The target was a TlpA family protein disulfide reductase from Bacteroides, possibly just one domain of it. The site was a surface of strands, helices and loops, and the binder was a 122-residue nanobody. Residues are numbered sequentially along each chain, without an antibody numbering scheme.

Target sequence: MKDTAGKEWGNAEVSGRPMVLNFWYTSCGPCIGEMPELNKWVELYPDVTYLATTFDSAAQIKKIVESRPFRFTQIADELFFFDTFHVSGMPVTILTDKKGIIRHIEEGTGMAKLRYMTDLLKRMVEE

Starting nanobody: EVQLQASGGGFVQPGGSLRLSCAASGSLSGFNAIGWFRQAPGKEREFVSAISTSSSGTSYYADSVKGRFTISRDNSKNTVYLQMNSLRAEDTATYYCAPAVIIGTLILQYYWGQGTQVTVSS

Predicted structure:
Amino acid sequence: MKDTAGKEWGNAEVSGRPMVLNFWYTSCGPCIGEMPELNKWVELYPDVTYLATTFDSAAQIKKIVESRPFRFTQIADELFFFDTFHVSGMPVTILTDKKGIIRHIEEGTGMAKLRYMTDLLKRMVEE
Amino acid sequence: EVQLQASGGGFVQPGGSLRLSCAASGSLSGFNAIGWFRQAPGKEREFVSAISTSSSGTSYYADSVKGRFTISRDNSKNTVYLQMNSLRAEDTATYYCAPAVIIGTLILQYYWGQGTQVTVSS
Repeated sequence: MKDTAGKEWGNAEVSGRPMVLNFWYTSCGPCIGEMPELNKWVELYPDVTYLATTFDSAAQIKKIVESRPFRFTQIADELFFFDTFHVSGMPVTILTDKKGIIRHIEEGTGMAKLRYMTDLLKRMVEE
Repeated sequence: EVQLQASGGGFVQPGGSLRLSCAASGSLSGFNAIGWFRQAPGKEREFVSAISTSSSGTSYYADSVKGRFTISRDNSKNTVYLQMNSLRAEDTATYYCAPAVIIGTLILQYYWGQGTQVTVSS
């Protein structure tokens, strides 16, 4: 996968750190609503890789992020999630530990879900 | 939840062949591939091969096994196979099959318990 700055992200690039992979789109209200909490993770746990993937273009992302900060690394034009996840299940958040093992997949968002993922992220950083 | 059972390991001489089987049961969401991974004693677990669960059945291989290993799927038996040809001593490891999420070049795996031992030795 290539981010909007042209950097390639594969297993070599994410190896050795926990990762948060978030799938969203620019007209997804719940996706945008969780961004303040996701941004807190970036500040609290800087030794984690934070990737956000969307089927929207880099230009569409830029329009949203200019007024609504989203501090994850952005990967545009990604259609892969249509094969696995439906748009109605978004946002989708995948947490992997430093060995690349999926520890959690969350479909949707909300305060209880964000709290659970925050606790899990803290544990993974400390392992 | 999906349950995957790996089998078919054994002892083989260098240059030999083995076919591993991964039998699947249960129902599934949250992954888009079945993958093979291996771990030798004292080494990190590494990706070997994966096949998409979609109708396209796209196959993926680590560079170290390209041209020697072939992954395939038999949907009538809910089984994924790894045909391993031209085996080398460095292929010696415990082999695991697991659900995986493939996103471009990124391959994420679930953790699971039992594997099957492959030993390549003269």

Every structure and effect on binding here was computed from a model of the interface; none was measured. Initially, the binder's CDR3 loop made most contacts, around target M1, N11, M19 and I102, while CDR1 reached target T84. Each round mutated the parent sequence, meaning the best design up to that point. Mutations always refer to the binder.

The first round introduced I103V in CDR3, where isoleucine had rested against target M1. It was predicted to be advantageous and was kept. Valine nestled against target L21, F23 and F80, although binder N32 lost its hydrogen bond to target T84. Being one carbon smaller probably let it settle into this hydrophobic pocket.

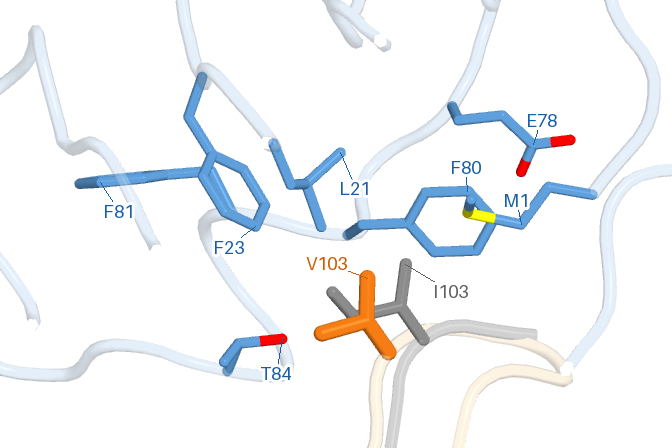
I103V near target M1, L21, F23 and F80, with the old side chain gray, the new one orange and target residues blue. These views use one predicted model apiece and draw its polar contacts as dashes; the description keeps to bonds found in a majority of the models.

Next came G30L/Y110G/Y111G. In CDR1, G30 had grazed target I105; in CDR3, Y110 had leaned on target I102 and Y111 had brushed target I101. The combination was expected to enhance affinity and became the parent sequence. L30 lay against target F85, I105 and E107, while the glycines made only glancing contact. Binder F31 gained target I102 and I105, and binder V101 gained target I94, though V103 lost target L21. Broader hydrophobic coverage may explain the gain, but no single mutation could be credited.

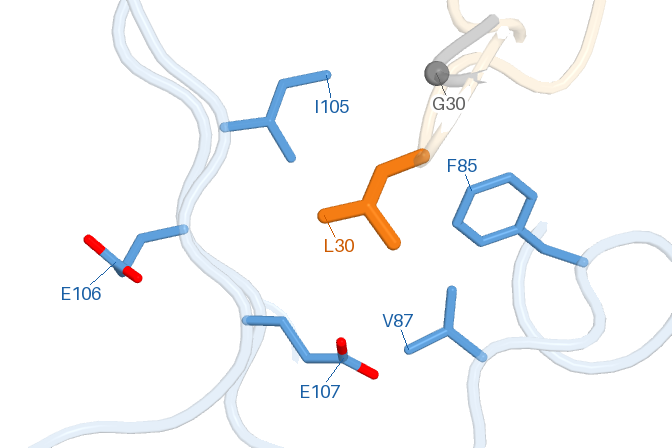
G30L beside target F85, I105 and E107.

L106S replaced a CDR3 leucine lying across target M1, G10, N11 and M19. It was predicted to destabilize the complex and was dropped. Serine found no lasting contact, and neighboring residues lost backbone hydrogen bonds involving target M1 and N11. The leucine's bulk apparently held this stretch of loop in place.

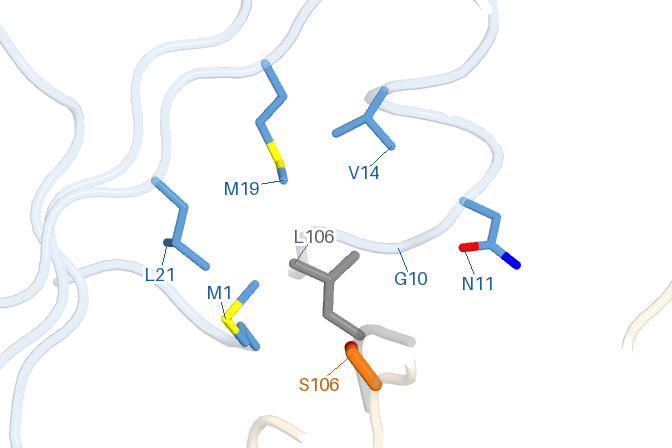
L106S near target M1, G10, N11 and M19.

In L30S/S54M, the leucine had covered target F85, I105 and E107, whereas S54 in CDR2 had no steady partner. The pair was predicted to be tolerated, without improvement, so the parent sequence stayed. S30 still touched target I105 and hydrogen-bonded to target E107, and M54 reached target D83. These new contacts may have offset the loss of F85.

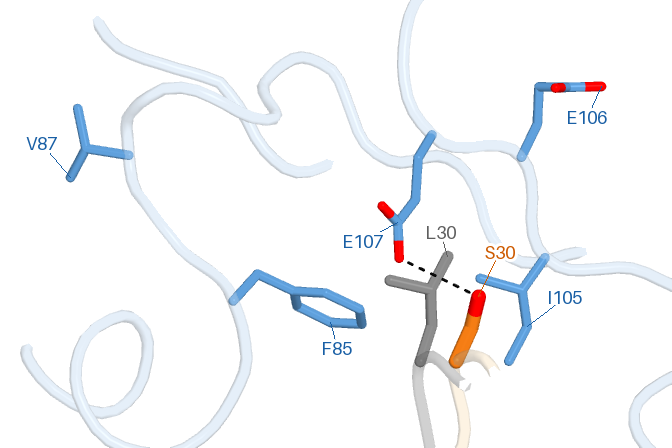
L30S beside target F85, I105 and E107.

I102E/G111A followed, altering a binder isoleucine set against target F80 and a glycine that skimmed target I101. Affinity was expected to fall sharply, and the pair was discarded. Glutamate scarcely reached F80, while alanine touched I101 as lightly as before. A charge beside an aromatic surface was the likelier culprit, though it was not tested alone.

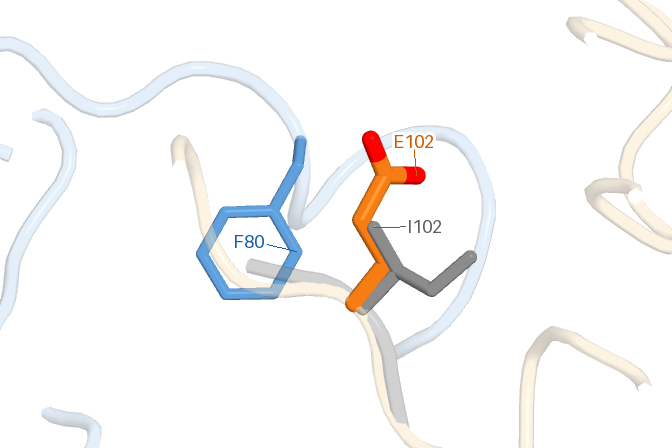
I102E next to target F80.

S29G/S52T changed serines in CDR1 and CDR2, neither in steady contact with the target. This round was predicted to stabilize the complex, and both mutations were carried forward. The new residues also stayed clear of the target, so contacts did not explain the gain; an effect on loop shape was possible.

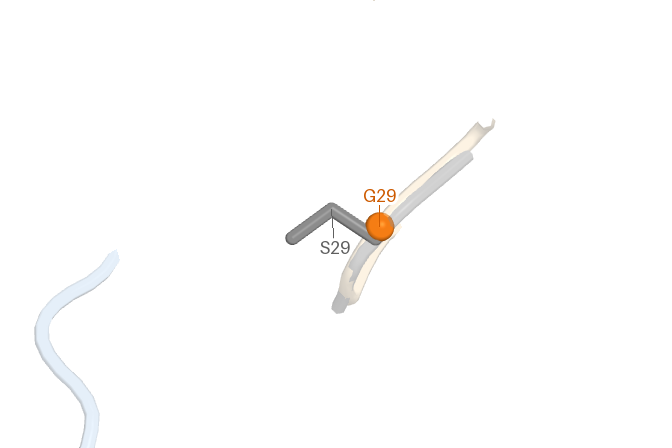
S29G, with no target residue near enough to draw.

I102F/Q109I/G111F came next. Binder I102 had made a backbone hydrogen bond to target T84, Q109 had rested on target I101 and paired backbones with target I102, and G111 had grazed target I101. The set was predicted to be severely damaging and was rejected. F102 met target F80, I109 added backbone pairing with target G100, and F111 had no stable partner. However, binder V103 lost F80, and framework R45 lost its hydrogen bond to the backbone of target K99. F102 may have crowded out the valine, showing how added contacts can come at a cost.

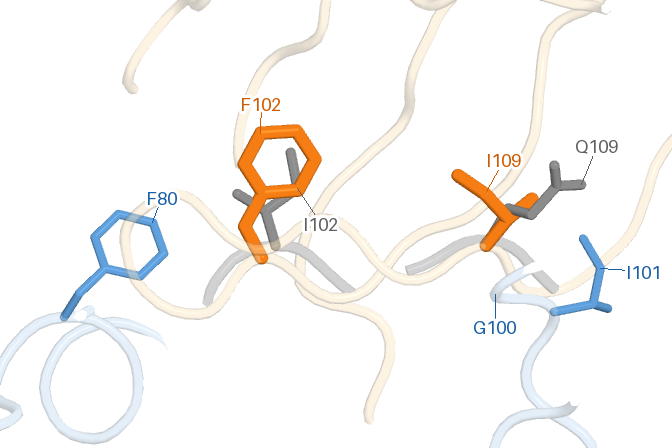
Q109I and I102F with target F80, G100 and I101.

V103E/G104D/G110L altered the valine then seated among target M1, L21, F23 and F80, plus glycines lightly touching target F80 (G104) and target I101 and I102 (G110). It was predicted to destabilize the complex greatly and was not retained. The binder could no longer be placed reliably. Acidic side chains at a hydrophobic pocket were a plausible cause, since burying a charge strips away its water.

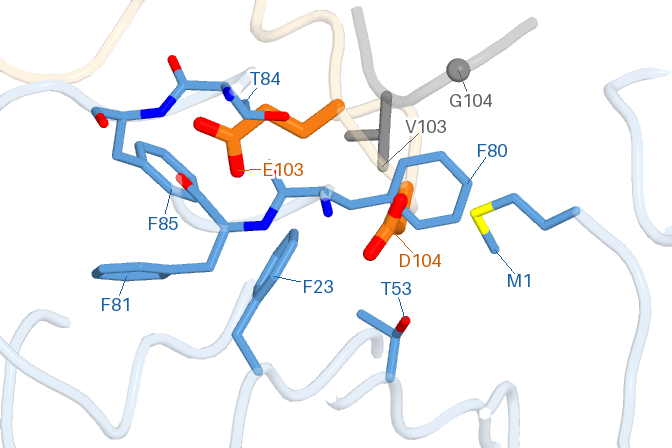
V103E and G104D laid onto the parent's pose, near target M1, F23, F80 and T84.

N32Y exchanged a CDR1 asparagine that touched target T84 and hydrogen-bonded to its backbone. The swap was expected to reduce affinity, leaving the parent sequence in place. Tyrosine lay on target T84 and F85 without that bond, and binder L30 lost F85. The ring seemingly took over a neighbor's contact while sacrificing a polar one.

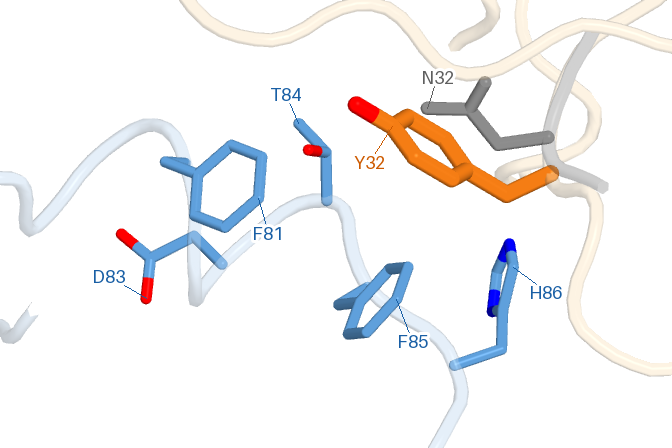
N32Y beside target T84 and F85.

L108E targeted a CDR3 leucine surrounded by target M19, I94, T96 and I102. Predicted to be highly damaging, it was set aside. The model found no dependable binding arrangement. Glutamate is close to leucine in size, so its charge was probably what this largely nonpolar pocket could not accommodate.

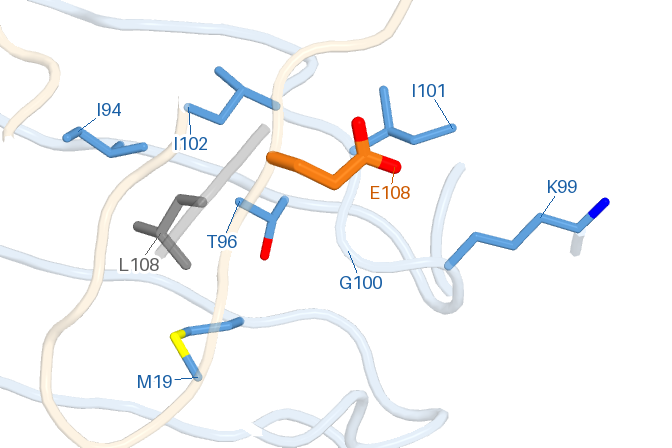
L108E among target M19, I94, T96 and I102.

With T105M, the CDR3 threonine being replaced had only brushed target M1 and N11. The mutation was predicted to be neutral and was not adopted. Methionine merely skimmed N11, suggesting that extra hydrophobic bulk achieved little without a surface to bury it against.

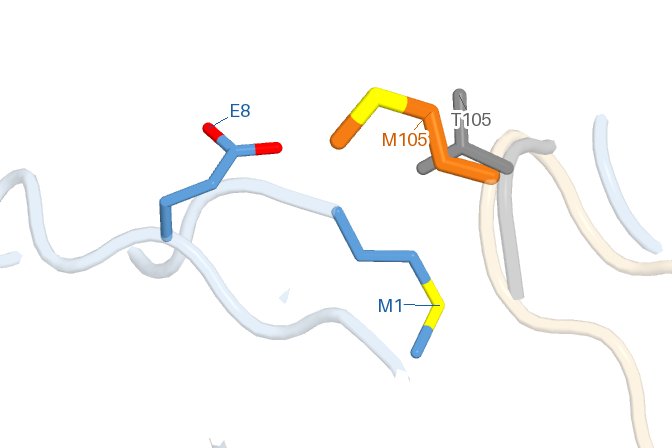
T105M near target M1 and E8.

I107T changed a CDR3 residue whose backbone hydrogen-bonded to target N11. The complex was predicted to be destabilized, so isoleucine stayed. Threonine preserved the bond, but binder V103 slipped off target F80. The isoleucine may have supported the loop's shape indirectly.

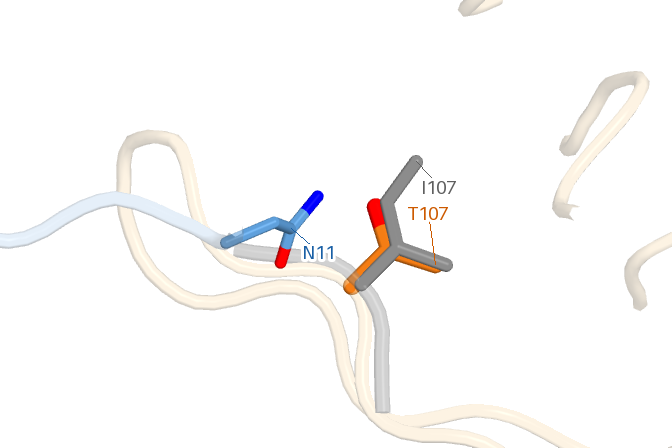
I107T next to target N11.

Q109Y replaced the glutamine that lay on target I101 and paired backbones with target I102. Reduced affinity was expected, and the mutation was dropped. Backbone pairing survived, but the I101 contact disappeared and binder L108 lost target I94. The rigid ring probably fitted this edge poorly.

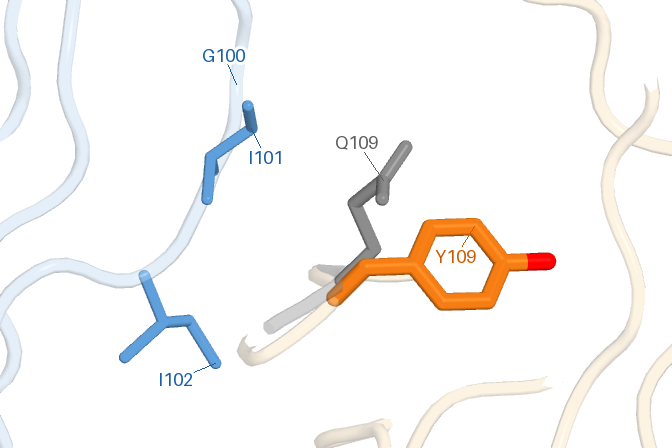
Q109Y alongside target G100, I101 and I102.

In V101G/G104D, the binder's valine had pressed against target I94 and I102, and the glycine had grazed target F80. The pair was predicted to be strongly damaging and was discarded. No trustworthy placement emerged. Either the missing valine or the added charge could have been responsible; G104D also featured in an earlier variant that lost its placement, but never appeared alone.

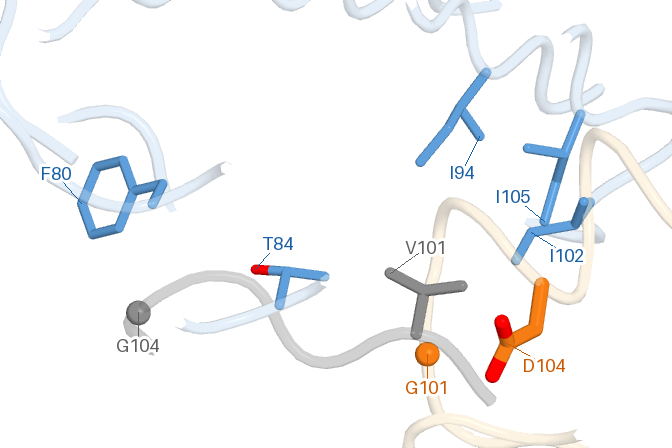
V101G and G104D laid onto the parent's pose, near target F80, I94 and I102.

L30P/L106Y changed one leucine touching target F85 and I105 and another spanning target M1, G10, N11 and M19. It was expected to reduce affinity greatly and was rejected. Proline retained only I105. Tyrosine kept the leucine's partners, yet binder I107 lost its hydrogen bond to target N11 and L108 lost target T96. The larger ring may have shifted CDR3, or proline may have distorted CDR1.

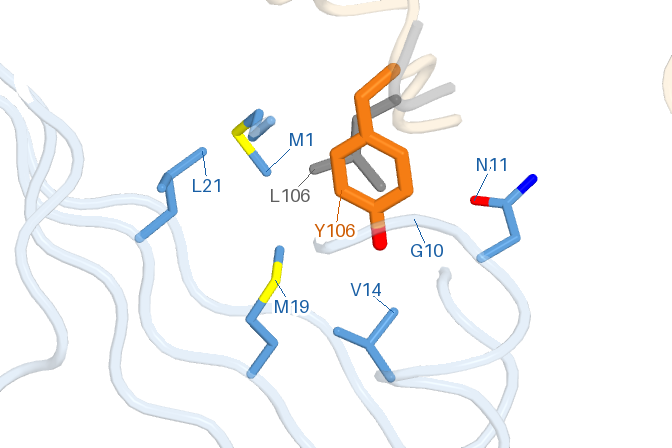
L106Y near target M1, G10, N11 and M19.

G110D added a side chain where glycine had lightly touched target I101 and I102. It was predicted to be damaging and was not kept. Aspartate made the same faint contacts, and binder L108 lost target I94. Charge beside the isoleucines, or reduced backbone freedom, may have unsettled the loop.

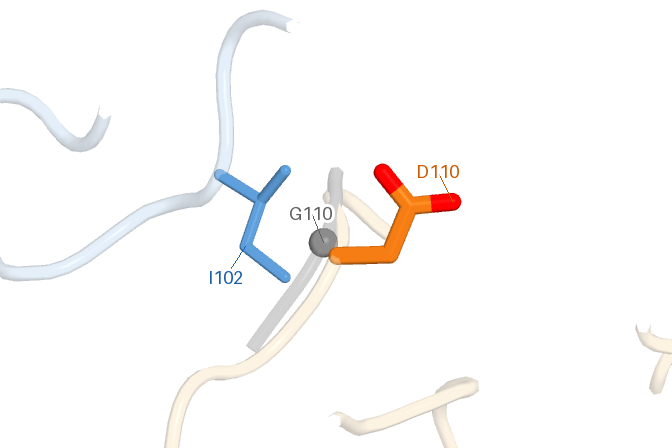
G110D beside target I102.

The best design therefore carried S29G/G30L/S52T/I103V/Y110G/Y111G. It had a confidently modelled interface and was predicted to bind far better than the starting nanobody.

Final sequence: EVQLQASGGGFVQPGGSLRLSCAASGSLGLFNAIGWFRQAPGKEREFVSAITTSSSGTSYYADSVKGRFTISRDNSKNTVYLQMNSLRAEDTATYYCAPAVIVGTLILQGGWGQGTQVTVSS

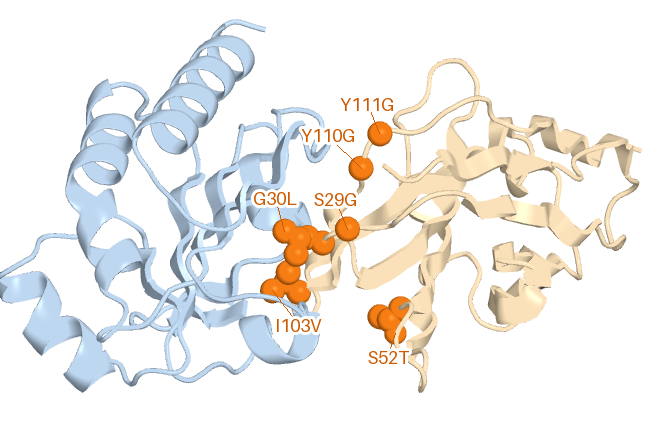
The final complex, with the target pale blue, the binder pale orange and side chains that differ from the start as orange spheres.

Overall, the predictions favored a closely fitted, hydrophobic CDR3. They preferred valine at binder 103 for target M1, L21, F23 and F80, leucine at 106 for target M1, G10, N11 and M19, and leucine at 108 for target M19, I94, T96 and I102. Binder V101, L30 and F31 extended that coverage over target I94, F85, I102 and I105, although position 30 accepted serine alongside S54M.

Around this core, the models favored a small polar N32 bonding to target T84, isoleucines at binder 102 and 107, Q109 pairing backbones with target I102, and glycine at 110. They disfavored acidic residues against the hydrophobic surface, most clearly at 108, as well as serine at 106 and tyrosine at 32 or 109. A substitution that added contacts was not necessarily favored, particularly when neighboring residues lost theirs.